How does a small protein hold on to a surface where greasy side chains lie among carboxylates, amides and exposed loop backbone? Covering hydrocarbon releases water, which is favorable, but a polar group that loses its water needs a new partner. Our target, a putative phage metallopeptidase domain-containing protein from a Saprospiraceae bacterium, poses just this problem.

Here is the target: MKRITLLFLLVSLLLSCTKDNDIVDSTLQRYLDDFQDEASKRGFKVNYETKKIEARLELHDNNANLGWCTYNSDRPNAITINSIYWDVLNALEKEKLIFHELGHCVLNRPHYDVTRTDGKCISIMHSGQACSDDYNETSRSRYLDELFFR

And here is our starting minibinder, 73 residues long: MPLTPEEYDPKEFQEFFKEMLEKAKKSPPEKKKKALEILREMLFAAAYFEETGDPKALEAIDKLEKEVIELLK

Computed backbone of the complex, before any changes:
């Protein structure tokens, strides 16, 4: 009896270790919250209860792509970030990457590769992580205005 | 040694990137900071090349690879 009770308790402890946050990686949750807040500031409502998003850091070999959006018909859309590259990015580079993928997965935005006459990007939806050096404290608001206005 | 589009291999890039990142993590803070800056620039150039095919991105990768090797010697 005591051995069966101990085994039952061990099984219960293992089952209770199941994480409820496998939909959104805790490292990425801040950026989803920030995206919702920046949208709200611009009069655009992002409701994650009705438009759920999965977000994961995963190791992906043989790939220089930093992240992507997977569209699903029967499950939430999913953002994947290549974990190899995450730690080299600064805070604004991380934000731009996540907001770009949310632009795909939440706003249904395709790439927008049109540039200004000076060669700078119009949109953070530009392909190839272009203009990451131009996404800074001064320009950030302009890029986000474009993101939510379309 | 020049890099051409036919010589660029995403697997080789990622292996080099991971090796340098591990060396940077073990380095003193000032060297680590500089190495991470170089690695970011190199990563963005590689991502840009993979999407556009622009050979100028390969020139940037080659230069930055040499810089980070020298820094982390």
């Amino acid at each position: 009896m005591k051995r069966i009770t101990l085994l039952f308790l061990l099984v219960s402890l293992l089952l209770s270790c199941t994480k409820d946050n496998d939909i959104v990686d805790s490292t990425l949750q801040r950026y989803l919250d920030d995206f919702q807040d920046e949208a709200s500031k611009r009069g655009f409502k992002v409701n994650y209860e009705t438009k759920k998003i999965e977000a994961r850091l995963e190791l992906h070999d043989n790939n220089a792509n930093l992240g992507w959006c997977t569209y699903n018909s029967d499950r939430p859309n999913a953002i994947t970030i290549n974990s190899i590259y995450w730690d080299v990015l600064n805070a604004l580079e991380k934000e731009k990457l996540i907001f770009h993928e949310l632009g795909h997965c939440v706003l249904n935005r395709p790439h927008y590769d049109v540039t200004r006459t000076d060669g700078k990007c119009i949109s953070i939806m530009h392909s190839g992580q272009a203009c990451s050096d131009d996404y800074n404290e001064t320009s950030r608001s302009r890029y986000l205005d474009e993101l939510f206005f379309r | 040694m020049p890099l051409t589009p036919e010589e660029y291999d995403p697997k080789e890039f990622q292996e080099f990137f991971k090796e340098m990142l591990e060396k940077a993590k073990k380095s003193p803070p000032e060297k680590k900071k500089k190495a991470l800056e170089i690695l970011r620039e190199m990563l963005f150039a590689a991502a840009y090349f993979e999407e556009t095919g622009d050979p100028k991105a390969l020139e940037a990768i080659d230069k930055l690879e040499k810089e980070v090797i020298e820094l982390l010697k």

Every structure here is predicted, and every binding verdict is computed from those structures rather than measured.

The binder presents two helices. From the first, Phe17 rests on the target's Ile84, Tyr85 and Val88, while Gln14 and Lys18 meet the loop around its Asp61. From the second, Leu43 and Phe44 touch target Leu66, and Arg40 pairs with target Glu93. Each variant is built on, and compared with, the best design so far, which we call the reference.

## Variant 1: K11E and E51R

Following K11E and E51R, the binder is predicted to hold the target less tightly. In the reference, Lys11 touches target Asn62, and Glu51 hydrogen-bonds to the backbone of target Gly128. Either charge reversal could disturb these loop contacts, but the variant has no reliable pose to tell us which.

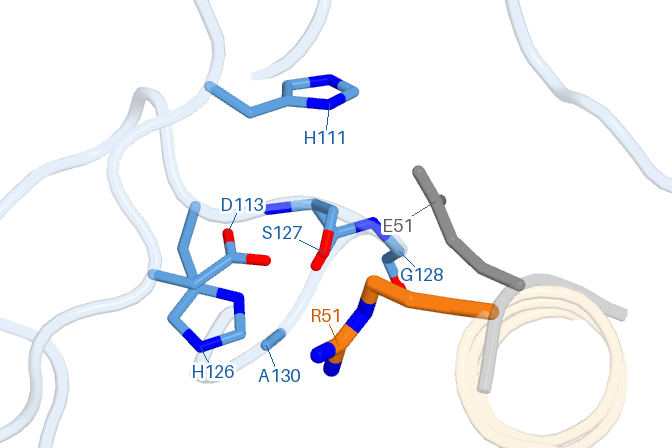
E51R overlaid on the reference pose, with the old side chain gray, the new one orange, and target residues including Ser127 and Gly128 blue. Only one of the repeated predictions is pictured each time, with dashes for its possible hydrogen bonds; the discussion ignores those that don't recur across predictions.

## Variant 2: F44R and A47Y

Introducing F44R and A47Y lowers the predicted affinity. Phe44 lies against target Leu66, Leu89, Glu93 and Ser132; arginine instead forms salt bridges with target Glu93 and Asp133. Tyr47 reaches farther than alanine, hydrogen-bonding to the backbone of target Ala64 and Leu66. But the binder shifts, and its first helix exchanges some contacts for others. Perhaps the new polar bonds cannot repay the lost aromatic packing.

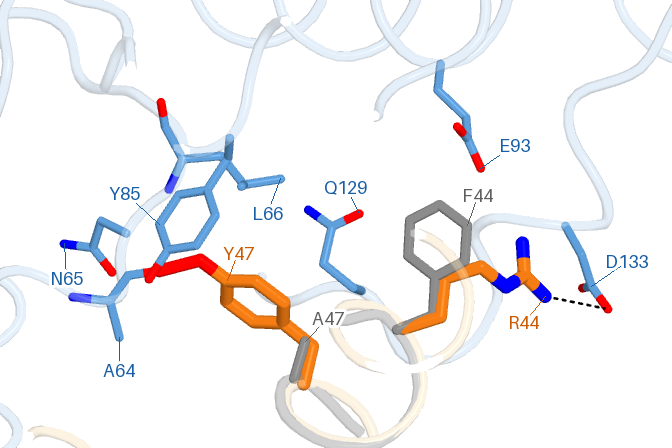
F44R and A47Y near target Ala64, Leu66, Glu93 and Asp133, with the old binder overlaid on the new pose.

## Variant 3: F17H and E50S

For F17H with E50S, the computed verdict is strongly detrimental. No dependable pose emerges, so we reason from the reference. Histidine brings a polar ring to the patch of target Ile84, Tyr85 and Val88, and serine shortens a side chain that touches target Ala64. Either could contribute.

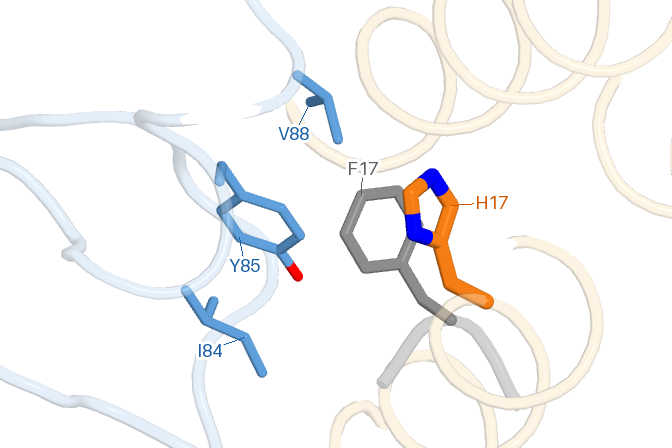
F17H beside target Ile84, Tyr85 and Val88.

## Variant 4: F17L and K25Q

Relative to the reference, F17L and K25Q make a poorer predicted binder, whose placement is uncertain. Lys25 has no consistent partner in the reference, so suspicion falls on position 17. Leucine is hydrophobic, but may cover the patch around target Tyr85 less fully than a broad ring does.

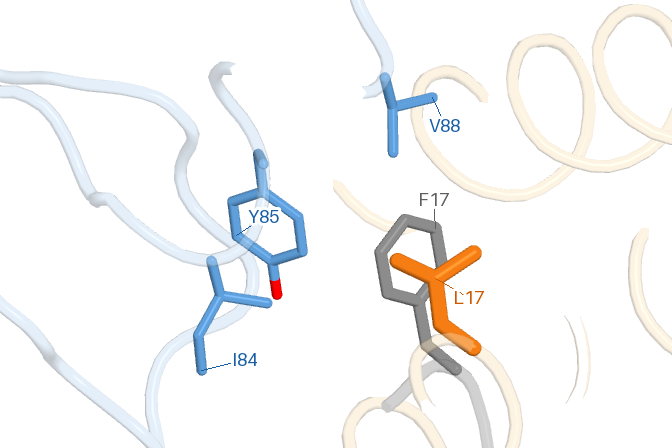
F17L facing target Ile84, Tyr85 and Val88.

## Variant 5: R40A

Predicted binding after R40A moves downward. Think of what Arg40 supplies: it leans on target Val88, hydrogen-bonds to that residue's backbone, and forms a salt bridge with target Glu93. Alanine has neither the reach nor the charge. That probably explains the loss, although the variant cannot be placed reliably.

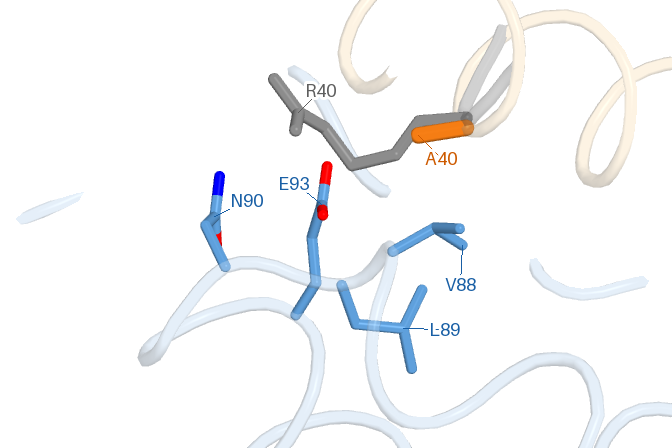
R40A overlaid on the reference pose, near target Val88, Leu89, Asn90 and Glu93.

## Variant 6: L43E

L43E makes the design bind far worse in the prediction, with no trustworthy pose. Leu43 normally nestles against target Leu66 and Tyr85. A carboxylate there would have to shed water with no positive charge on either neighbor to compensate, a likely reason for so large a penalty.

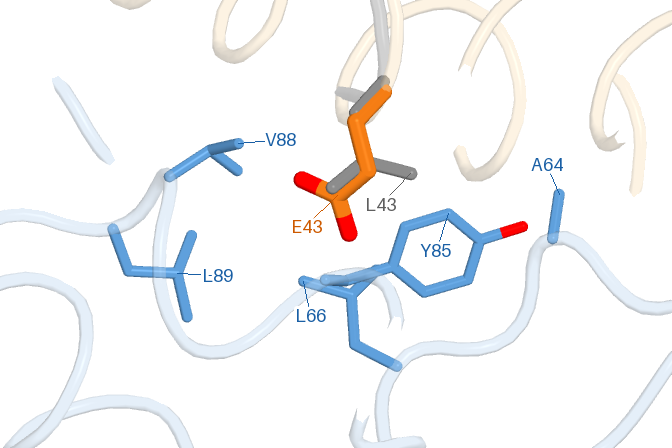
L43E overlaid on the reference pose, among target residues including Leu66, Tyr85 and Leu89.

## Variant 7: F13I

Following F13I, we expect looser binding. Phe13 touches target Ala64, and the shorter, branched isoleucine may fit that space poorly or favor the helix less. That modest contact hardly explains the result, and the new pose is too uncertain to help. Our reference is still the starting design.

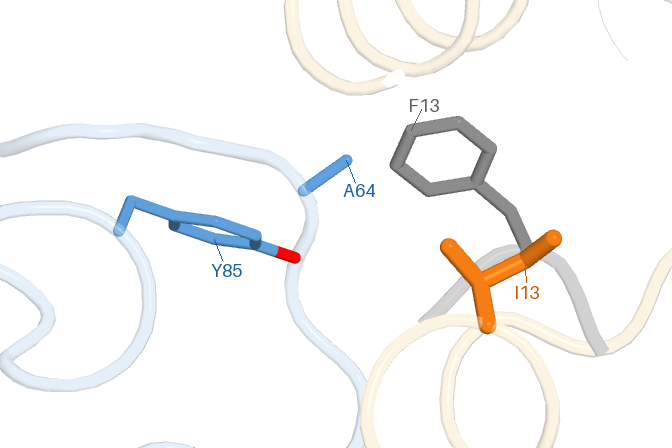
F13I next to target Ala64 and Tyr85.

## Variant 8: A47I

Introducing A47I raises the predicted affinity greatly. Alanine only grazes target Ala64, Leu66 and Gly128, whereas isoleucine settles against target Leu66 and Gln129, apparently filling spare room with hydrocarbon.

The effects spread. Binder Glu51 gains a hydrogen bond to the backbone of target Gln129, and Lys25 a salt bridge with target Asp87. Leu21 moves from target Val88 to Ile84, while Lys11 and Phe13 lose their loop packing. We carry A47I forward.

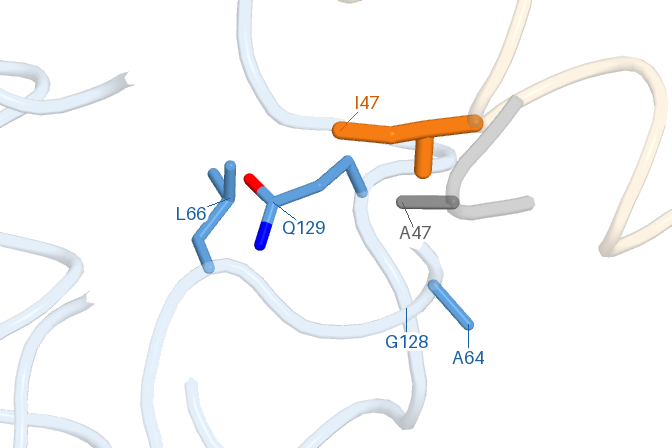
A47I among target Ala64, Leu66, Gly128 and Gln129.

## Variant 9: F44Q and E51M

The computed verdict on F44Q with E51M is detrimental. Phe44 now covers target Leu89, Glu93 and Gln129, but glutamine merely brushes Glu93. Met51 still touches target Gly128, yet loses the hydrogen bond to Gln129. Both positions give something up, so we cannot divide the blame.

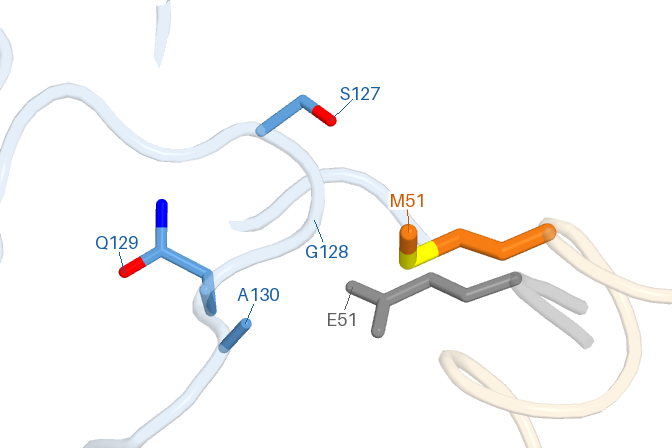
E51M beside target Ser127, Gly128, Gln129 and Ala130.

## Variant 10: K18F and L39V

Compared with the reference, K18F and L39V give a much poorer predicted binder. Lys18 lies along target Ile84, and Leu39 scarcely reaches target Val88. A rigid ring might crowd the first site, and valine might weaken the binder's second helix. Without a credible pose, both ideas remain guesses.

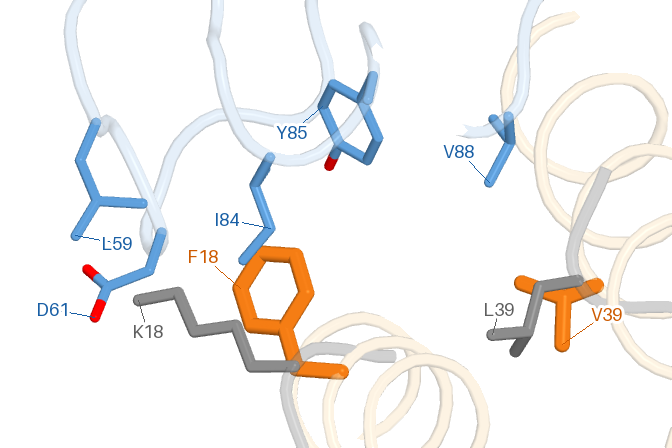
K18F and L39V with target residues including Asp61, Ile84 and Val88.

## Variant 11: F13I and E50Q

After F13I and E50Q, modelled binding moves sharply downward. Ile13 loses the ring's glancing contact with target Asn63 and Tyr85, and Gln50 only skims target Ala64, where glutamate rested. F13I was already unfavorable alone in the starting design, but these small contact changes do not explain so large a drop.

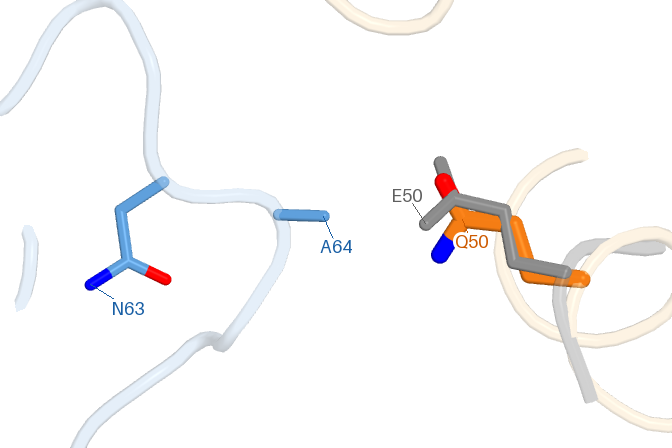
E50Q beside target Asn63 and Ala64.

## Variant 12: E51H

E51H leaves the design binding about the same in the prediction. Histidine gives up the hydrogen bond to target Gln129, makes one to target Ser127, and stays against Gly128. It looks like an even trade along one loop, and the reference keeps Glu51.

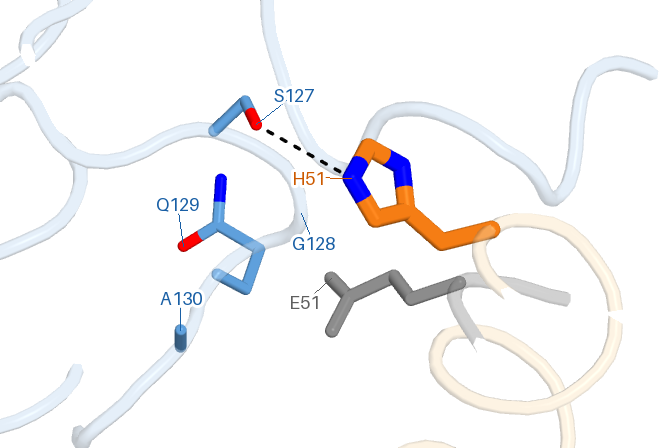
E51H along the target stretch from Ser127 to Ala130.

## Variant 13: Q14R and K25G

Following Q14R and K25G, the binder is expected to bind far less tightly. Arg14 keeps a hydrogen bond to target Tyr85 and spreads over the neighboring loop and Ile84, but loses glutamine's bonds to the backbone of target His60 and Asp61. Gly25 removes the salt bridge with target Asp87, and its flexibility may also loosen the helix.

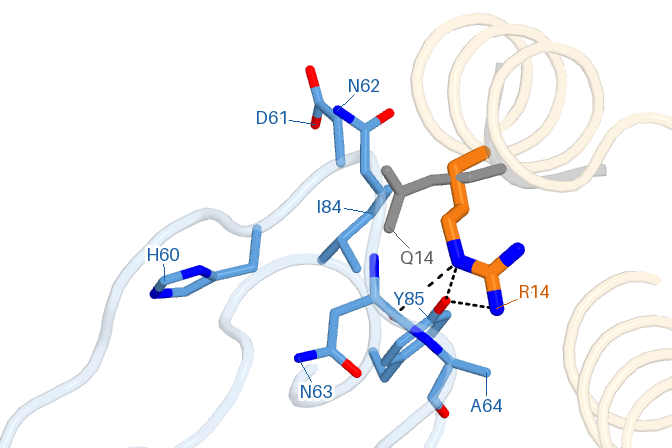
Q14R with target His60 through Ala64, Ile84 and Tyr85.

## Variant 14: L21F and R40I

Introducing L21F and R40I lowers the computed affinity steeply and leaves the pose unresolved. Isoleucine cannot reproduce Arg40's salt bridge with target Glu93, which echoes R40A. But phenylalanine also adds bulk where Leu21 meets target Ile84, so the penalty may be shared.

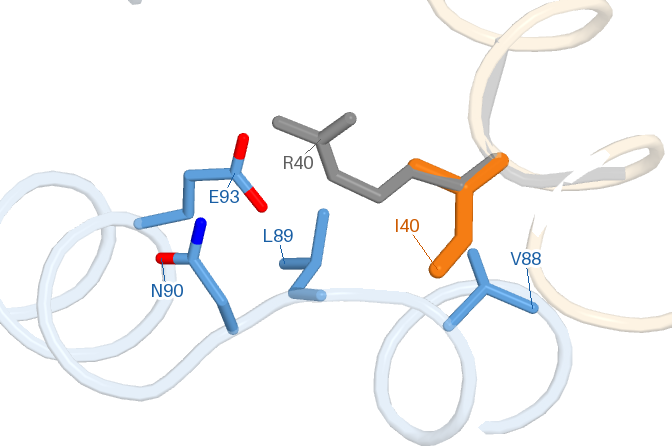
R40I overlaid on the reference pose, near target Val88, Leu89, Asn90 and Glu93.

## Variant 15: Q14F and L21M

For Q14F with L21M, the predicted effect is roughly neutral. Phe14 replaces glutamine's hydrogen bonds with packing against target Leu59, His60, Asp61 and Ile84. Met21 keeps target Ile84 and adds Val88. New packing plausibly offsets the lost polar bonds, and we keep neither mutation.

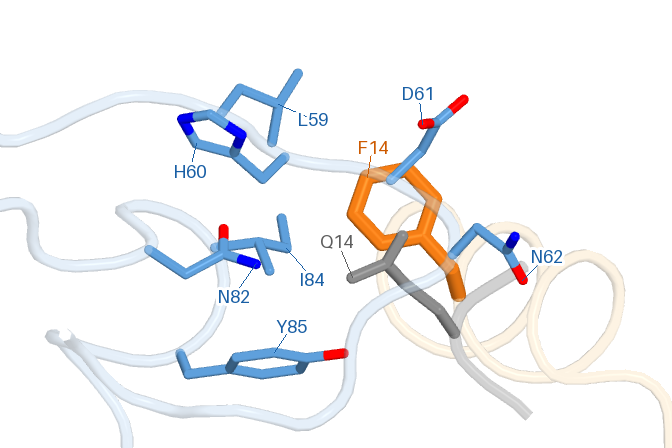
Q14F among target residues including Leu59, His60, Asp61 and Ile84.

## Variant 16: Q14A and I47V

Relative to the reference, Q14A and I47V make a better predicted binder. Ala14 gives up glutamine's hydrogen bonds and sits against target Asp61, Asn62 and Asn63. Nearby, binder Pro10 meets Asn63, and Lys11 forms a backbone-to-backbone hydrogen bond with Asn62. The small side chain may let helix and loop fit more closely.

Val47 retains target Leu66 and Gln129 and adds Ala64 and Gly128, although the contacts that binder Leu21, Lys25 and Glu51 gained with A47I disappear. We cannot credit either mutation alone, and both go forward.

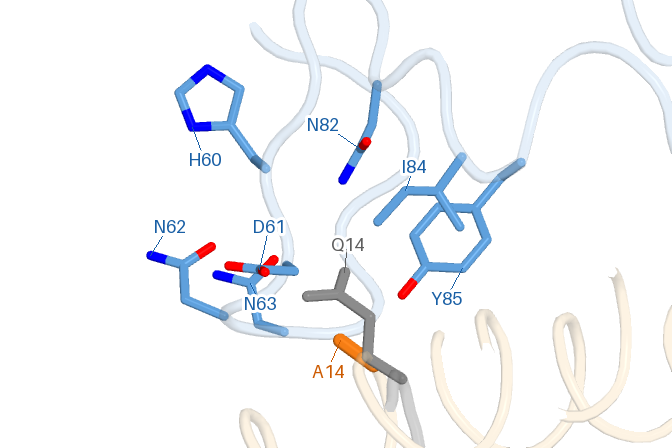
Q14A near target His60 through Asn63, Ile84 and Tyr85.

## Variant 17: K18M and L36I

With K18M and L36I, modelled binding moves upward. Met18 stays on target Ile84 while surrendering lysine's salt bridge with target Asp61. Ile36 presses on target Val88, which leucine hardly reached. Binder Lys11 shifts its backbone hydrogen bond from target Asn62 to Asp61, Pro10 picks up Asn62, and Phe13 leaves target Ala64. Better nonpolar coverage may outweigh the lost charge pair. Both mutations join the reference.

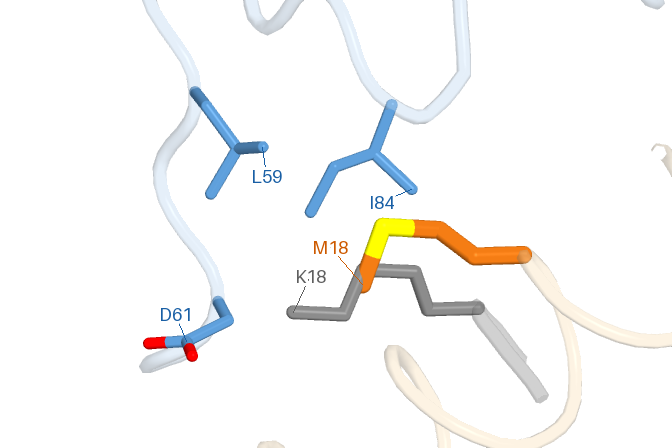
K18M beside target Leu59, Asp61 and Ile84.

## Variant 18: L3K and V47I

L3K and V47I make the design bind better in the prediction. Position 3 lies in a binder loop and has no lasting target contact before or after. Ile47 keeps target Ala64, Leu66 and Gln129 while leaving Gly128. Binder Glu51 recovers its bond to the Gln129 backbone, and Phe44 loses target Ser132.

The visible changes point toward position 47, suggesting that valine was not the source of the earlier gain, though Lys3 could act indirectly. We keep both mutations.

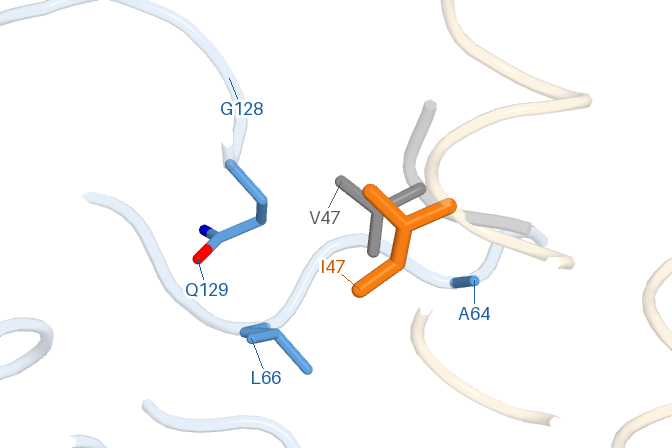
V47I among target Ala64, Leu66, Gly128 and Gln129.

## What this target wants

That last variant is our best overall, predicted to bind far better than the start. It carries L3K, Q14A, K18M, L36I and A47I.

Here is its sequence: MPKTPEEYDPKEFAEFFMEMLEKAKKSPPEKKKKAIEILREMLFAAIYFEETGDPKALEAIDKLEKEVIELLK

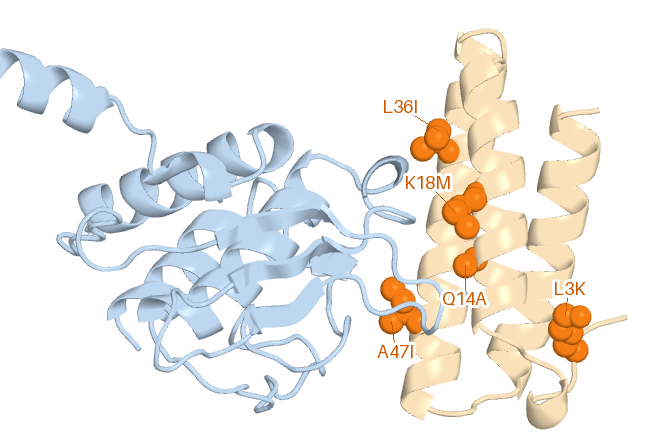
The final complex, with the target pale blue, the binder pale orange, and side chains that differ from the start as orange spheres.

The predictions favor a hydrophobic center: binder Phe17 on target Tyr85 and Val88, Leu43 on target Leu66 and Tyr85, and Phe13 on target Tyr85. Phe44 against target Leu89 also seems worth keeping, though it and Phe17 change only in paired mutations. The clearest gain is isoleucine at binder position 47, against target Leu66 and Gln129. Met18 and Ile36 are favored as a pair, covering target Ile84 and Val88.

Around that center, the predictions favor Arg40 paired with target Glu93, and a hydrogen-bonding glutamate or histidine at binder position 51. With less certainty, they favor a small residue at binder position 14, beside the target's Asp61 loop, and retaining Glu50 near target Ala64.

They discourage putting a carboxylate in the hydrophobic center, trading away the interface phenylalanines, or removing Arg40. Nor do extra salt bridges guarantee better predicted binding: here, the predictions lean toward snug nonpolar packing bordered by a few well-placed polar bonds.